Engineer: The target is large ribosomal subunit protein uL13 from Candidatus Doudnabacteria.

Target sequence: MKTTLVKVQDVTRKWHRINAADYTLGRLCSRVAKVLAGRHKIDYTPSVDMGDFVVIINAAKIKLSGRKLDQKKYTRYSGYPGGITTTSMRTMFENTPDRIFQEAIRGMLPKTKHAKSMLRRLRIVKDDQHKFQIDQDIK

Starting binder: MEDFIEEAFEEADKGDYEEAARKMLKEFKKILRKGKISPEEMDLMFVMYIIFVLEVREKMEEKGEDEGDVKEFEKLMDEVYEIFVDKYKKDDDQ

Modelled complex:
Amino acid sequence: MKTTLVKVQDVTRKWHRINAADYTLGRLCSRVAKVLAGRHKIDYTPSVDMGDFVVIINAAKIKLSGRKLDQKKYTRYSGYPGGITTTSMRTMFENTPDRIFQEAIRGMLPKTKHAKSMLRRLRIVKDDQHKFQIDQDIK
Amino acid sequence: MEDFIEEAFEEADKGDYEEAARKMLKEFKKILRKGKISPEEMDLMFVMYIIFVLEVREKMEEKGEDEGDVKEFEKLMDEVYEIFVDKYKKDDDQ
């Protein structure tokens, strides 16, 4: 079989793992978006959805950089529903990491019809236990 | 530096979602134009920005804001996203 220009029927997808404990949110999401979009592949073809699967492990352990974020009260006078404090930010990642990671990654994906499919290849796991077969780790 | 984010929340609490979004966009553009933001500050601002978007979107949904107002808010927030995308993309290429 000869490899030439990438066609939709020839796309193969691999499974990547990334450990959230090693990254801040923006840094992690940038790397994940690159893989979901397929930009990590040497034969990347922008018109073809060549993206891979990504599993984020230890999602609740994402690095929260800066003393200010850890200690700053994130409150307003009108009070946002449910209230968010600096402590609540860590809890937010512990309770509902999917919403945060998905929103952050969505903004970094190409603005194309393929974006939904790219997001569907994302898996978010709070700890390191899952049943996915990982092909390689994202550094 | 991140005080403007808290001010944007105050505007959103009053229901001034477009003004909150415009304040956010204006201040981020100013910060990046100066080019003197540490990686730690950028990471902090990104977390706060994502939380802002999620909370305001939820509030707009609860209040049943019309489709036009939601579209304008999302358009302004997409402009802020592009600022962060450009920064993180360049850092990731190293």

Analyst: Every structure and binding outcome here is computed, not measured.

Engineer: The first step is I51M+Y88M. Binder I51 packs against target M89 and M92, and binder Y88 against target G26 and R27. Is this likely to harm binding?

Analyst: Yes, the predicted harm is large. M51 keeps both partners, but M88 loses target R27, and the binder's D43 loses its salt bridge to that arginine. A flexible methionine may be a poor substitute for the flat tyrosine ring. The starting design stays.

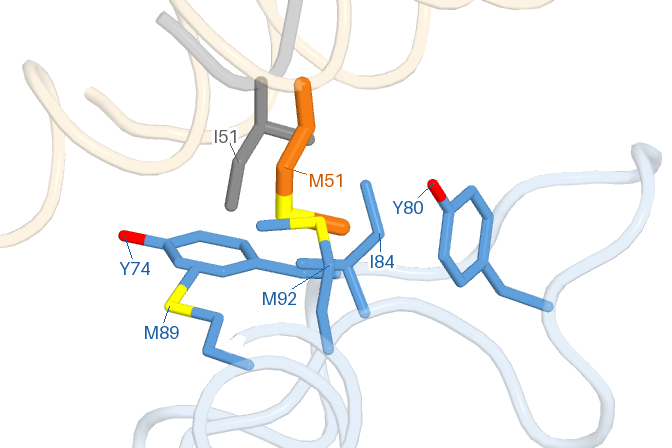
I51M near target Y74, M89 and M92, with the old side chain gray, the new one orange and target residues blue. The close-ups each come from a single predicted structure, whose polar contacts are dashed; the discussion ignores those that don't recur across predictions.

Engineer: Does V53A+E55Q+Y88V favour binding or disfavour it? Besides changing Y88, it replaces V53 and E55, which only graze target E103 and Y80.

Analyst: It strongly disfavours predicted binding, and no reliable pose emerges. Losing the ring at 88 is the likeliest cause, since the other two contribute little contact.

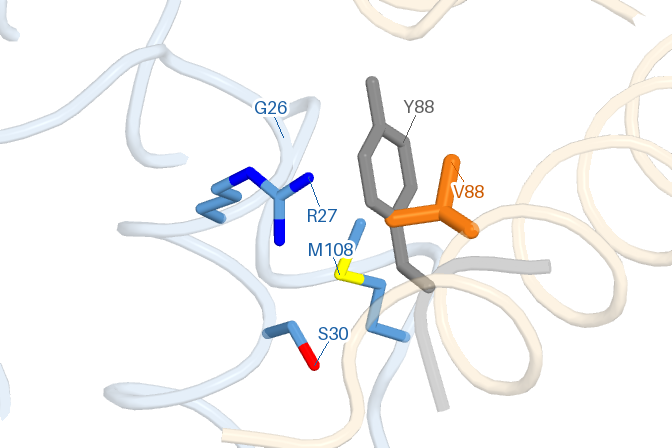
Y88V beside target G26, R27, S30 and M108.

Engineer: Suppose someone swaps in P39W+M48R. P39 brushes target R27, and M48 rests on target Y74. Would that be an upgrade?

Analyst: Yes, a predicted upgrade, and it becomes the best design so far. W39 packs on target R27, plausibly because a broad aromatic face suits arginine. R48 lies against target M89, and binder V47 and L54 gain target F93 and R99. Either mutation could be responsible.

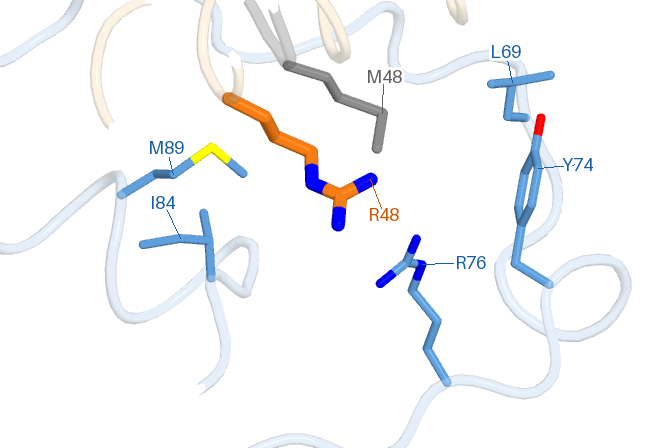
M48R among target L69, Y74, R76 and M89.

Engineer: In that design, L44 touches target S65 and M89, and Y88 covers target G26, R27 and M108. Is L44F+Y88F likely to hurt?

Analyst: Yes, it is predicted to, so we drop it. F44 sits against target Y74 and M89, while F88 retains only G26. A ring alone may not suffice at 88, though F44 could share the blame.

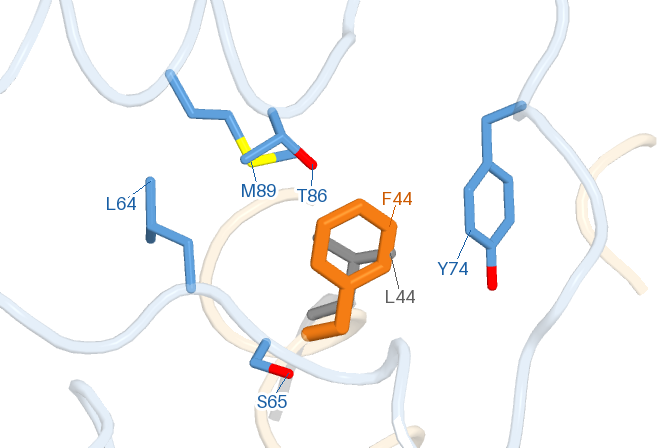
L44F near target S65, Y74 and M89.

Engineer: Which way does E40Y+L44N+K89T push binding? Along with L44, it changes E40, which touches target G66, and K89, which sits near the like charge of target R39.

Analyst: Neither way, the prediction suggests, so it isn't kept. The pose shifts: Y40 meets target S65 and G66, N44 meets target L69, and T89 has no lasting contact. Any relief from repulsion may be offset as binder D91 and D92 lose salt bridges to target R27 and K34.

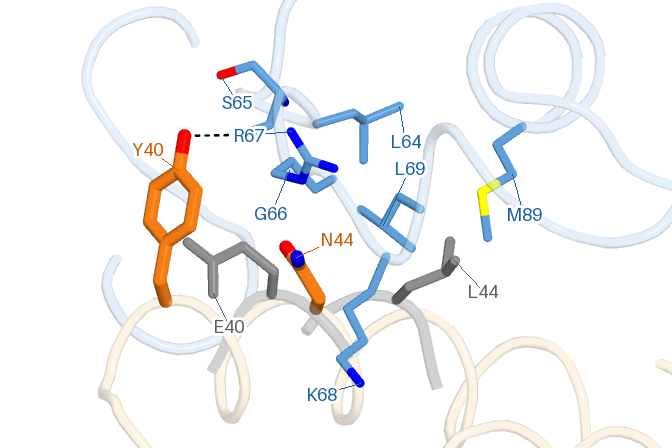
L44N and E40Y along target L64 to L69, with M89.

Engineer: Would E6P+I51Y be an upgrade? E6 touches target G83, and I51 now contacts target I84, M89 and M92.

Analyst: No, a predicted downgrade, and it is set aside. P6 loses contact, while Y51 keeps its neighbours and adds target S88. Proline may disturb the binder's first helix, or the tyrosine hydroxyl may suit this greasy patch poorly.

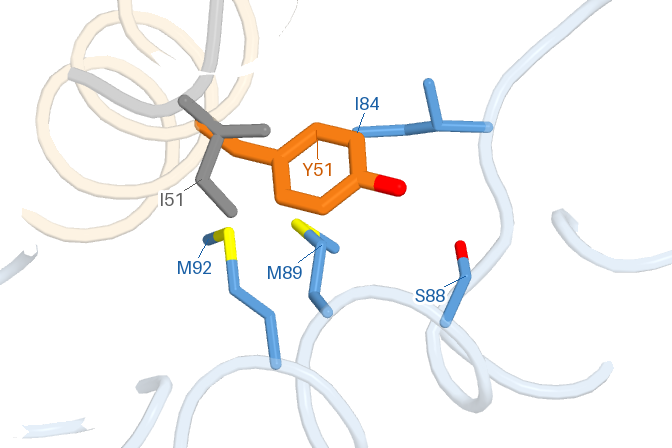
Target I84, S88, M89 and M92 around I51Y.

Engineer: D43 hydrogen-bonds to target T24 and pairs with R27, while L54 packs on target R99, I100 and E103. Is D43S+L54A likely to be harmful?

Analyst: Yes, severely so in the prediction, with no dependable pose. Serine cannot form the salt bridge and alanine offers little packing surface, so two anchors probably go at once.

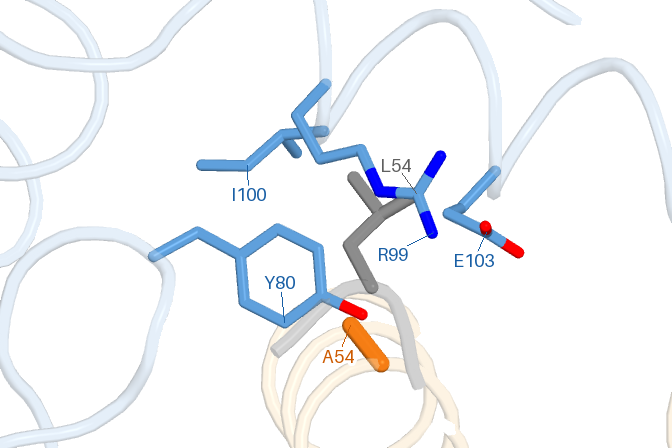
L54A facing target R99, I100 and E103.

Engineer: Does E41H+F46N+Y88Q help or hinder? E41 skims target L69, F46 nestles against target L25, G26, A104 and M108, and Y88 covers the adjoining surface.

Analyst: It greatly hinders predicted binding, leaving no trustworthy pose. Replacing two aromatic rings with polar amides probably strips the cover from a largely nonpolar patch.

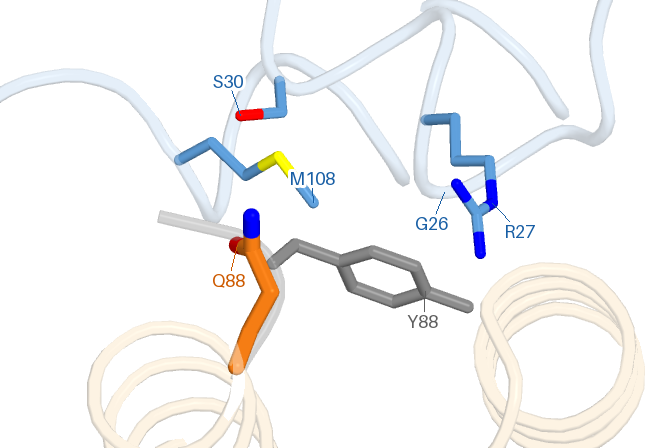
Y88Q laid onto the earlier pose, with target G26, R27, S30 and M108.

Engineer: Suppose we take E6D+L44E+D92E. E6 touches target G83, L44 touches target S65 and M89, and D92 pairs with target R31 and K34. Is that an improvement?

Analyst: Yes, a predicted improvement, and all three carry forward. In a shifted pose, E44 hydrogen-bonds to the backbone of target R67 and K68, which a leucine side chain cannot do. D6 pairs with target K72, and E92 bonds to target S30 and pairs with R39. Binder D3 also gains target K68. Well-placed acids seem to suit these basic edges, though no single mutation can be credited.

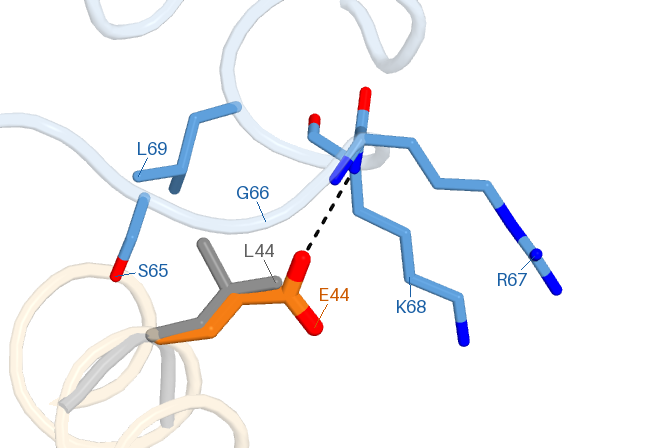
L44E at target S65 to L69, with the old binder laid onto the new pose.

Engineer: Is D6E+D91G likely to do damage? D6 pairs with target K72. D91 pairs with target R27 and R31, and its backbone hydrogen-bonds to R31.

Analyst: Yes, predicted binding weakens, so both aspartates stay. E6 hydrogen-bonds to target Y74 but gives up the salt bridge. G91 holds nothing steadily, and binder E92 loses target K34 and R39. Glycine removes a charge and may also loosen the helix end.

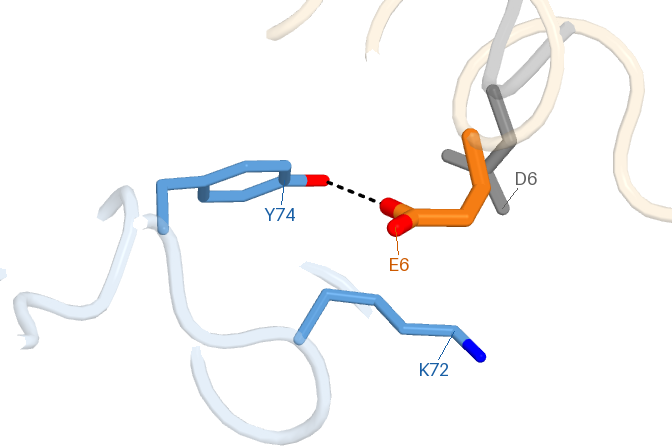
D6E with target K72 and Y74.

Engineer: R48 packs on target K68 and M89, despite K68's like charge, and hydrogen-bonds to target Y74. E58 pairs with target R76 and R99. Does R48L+E58V favour binding?

Analyst: It is predicted to disfavour it, and is not kept. L48 packs on target L69 and M89 without the hydrogen bond, and V58 hardly reaches either arginine. The lost polar contacts apparently outweigh any relief from repulsion.

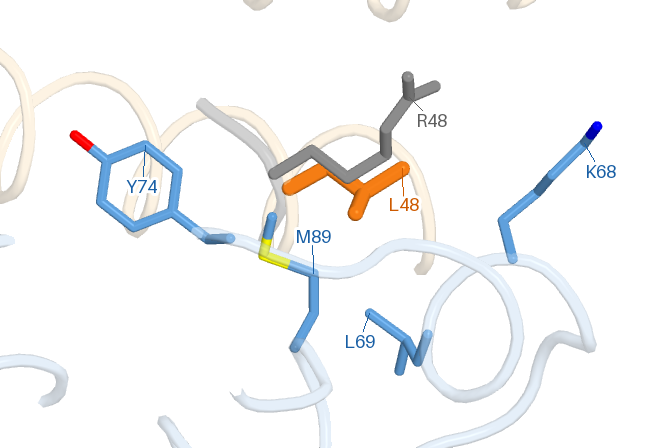
R48L amid target K68, L69, Y74 and M89.

Engineer: What if someone swaps in I50V+I51F? I50 lies on target E103 and A104, and I51 on target M89, M92 and I100. An upgrade?

Analyst: Yes, the prediction improves, making this the best design so far. V50 keeps both partners, and F51 adds target F93 to its own. A large ring without a hydroxyl probably fills this hydrophobic pocket better, perhaps helped by the smaller neighbour. Binder D6 now pairs with target K68.

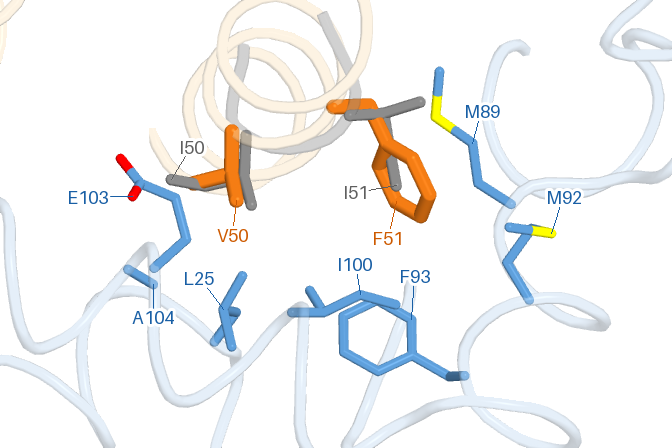
I51F and I50V against target M89, M92, F93, I100, E103 and A104.

Engineer: Is V47I+F51V+V53Y likely to harm binding? V47 contacts target L25, L69 and F93, F51 occupies that pocket, and V53 touches target E103.

Analyst: Yes, harm is predicted, so we leave it. I47 and V51 both lose target F93, and V51 also loses I100, while Y53 still touches only E103. An underfilled pocket is a reasonable explanation.

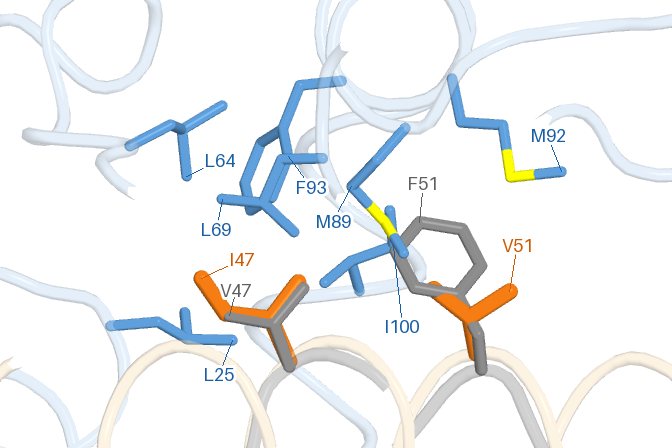
V47I and F51V near target L25, L69, M89, M92, F93 and I100.

Engineer: Does V50F+V53I+K59Q work for binding or against it? V50 touches target E103 and A104, V53 touches E103, and K59 grazes target R76.

Analyst: Against it, by the prediction, so it is discarded. F50 adds target I100 and Q59 finds target Y77, but I53 loses steady contact. Binder F46 and L54 also lose target A104 and R99, so the bulk at 50 may be displacing its neighbours.

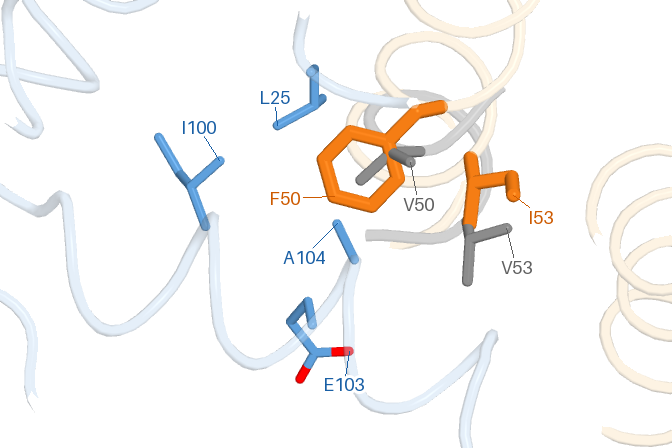
V50F and V53I by target L25, I100, E103 and A104.

Engineer: Suppose D6W+D43Q goes in. D6 pairs with target K68, and D43 holds target T24 and R27. Would binding benefit?

Analyst: No, it is a predicted downgrade and goes no further. W6 packs on target Y74 and Y77, and Q43 keeps the hydrogen bond to T24, but both salt bridges vanish. Binder E44 also loses its bonds to the target backbone. The acids' charge seems to matter.

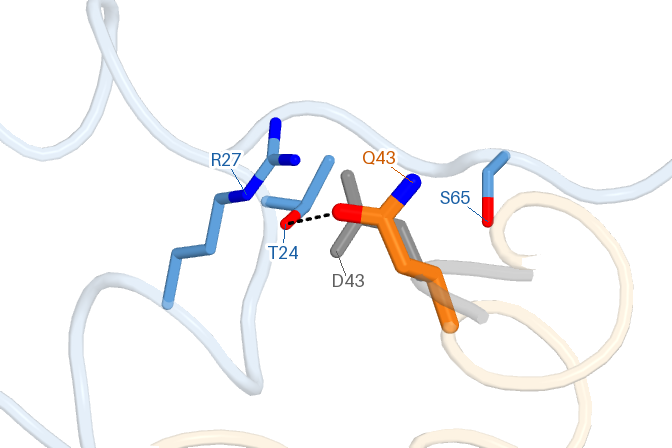
D43Q next to target T24, R27 and S65.

Engineer: Is W39E+E74Q+D93Y likely to be harmful? Binder W39 packs on target R27, binder E74 brushes target R106, and binder D93 pairs with target K34.

Analyst: No, it is predicted to be neutral, and the best design so far stands. E39 forms a salt bridge with R27, Q74 remains marginal, and Y93 has no stable contact. The arginine may accept either a ring or an acid, or gains and losses may cancel.

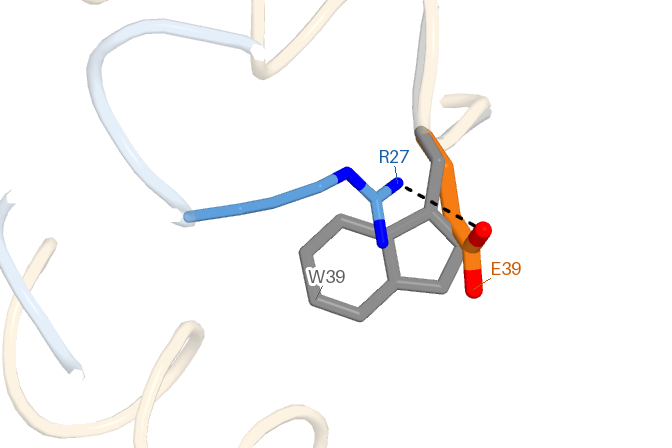
W39E beside target R27.

Engineer: Does D43P+E92Q favour binding or disfavour it? D43 holds target T24 and R27, while E92 bonds to target S30, packs on K34 and pairs with R39.

Analyst: It sharply disfavours predicted binding, and no credible pose is found. Two charges that face basic residues disappear, and proline may also distort the binder's third helix.

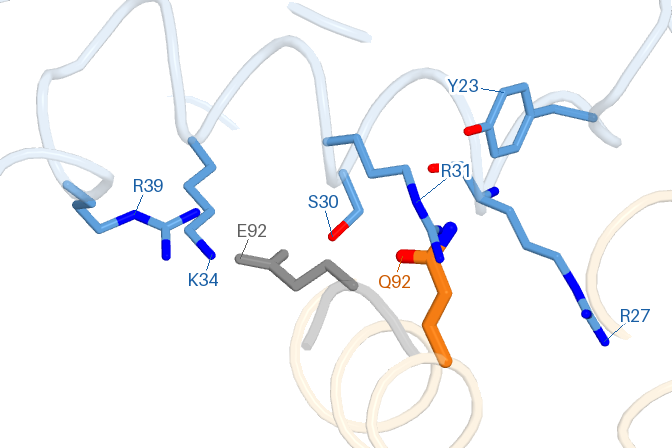
E92Q laid onto the earlier pose, near target S30, R31, K34 and R39.

Engineer: Would D43Q+E92F, replacing those same two acids, be an upgrade?

Analyst: No, a large predicted downgrade, again without a reliable pose. D43Q still gives a pose when combined with D6W, which suggests that changing E92 adds real damage.

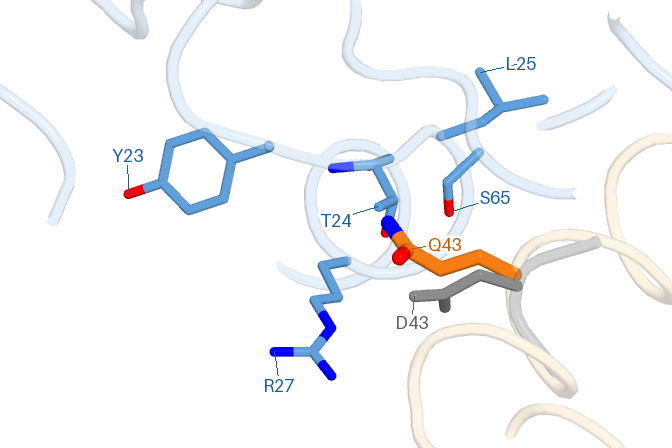
D43Q laid onto the earlier pose, with target T24, L25 and R27.

Engineer: Which design comes out best overall?

Analyst: The one carrying E6D+P39W+L44E+M48R+I50V+I51F+D92E. It is predicted to bind far better than the start, with a confidently modelled interface.

Final binder: MEDFIDEAFEEADKGDYEEAARKMLKEFKKILRKGKISWEEMDEMFVRYVFFVLEVREKMEEKGEDEGDVKEFEKLMDEVYEIFVDKYKKDEDQ

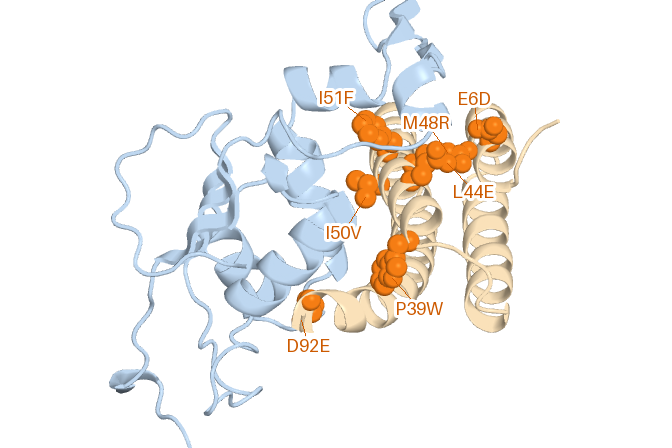
The final complex, with the target pale blue, the binder pale orange and side chains that differ from the start as orange spheres.

Engineer: So what does this target want from a binder?

Analyst: The predictions favour a hydrophobic centre ringed by acids, though mutations always come in groups, so individual roles are inferred. On the binder's third helix, F46, V47, a compact V50, an aromatic F51 and L54 cover target L25, M89, M92, F93, I100, A104 and M108. On the fourth, Y88 lies over target G26 and R27, and every step replacing it fares worse.

Around that centre, the predictions favour binder D43 at target T24 and R27, E44 at the backbone of target R67 and K68, and D6 near target K68. They also favour binder E58, D91 and E92 facing target R99, R31 and R39 respectively. Binder R48 appears useful despite a nearby like charge, and binder position 39 seems to tolerate tryptophan or glutamate. They argue against neutralising those acids, shrinking 51 or 54, making 46 polar, crowding 50, or putting proline or glycine into the contacting helices.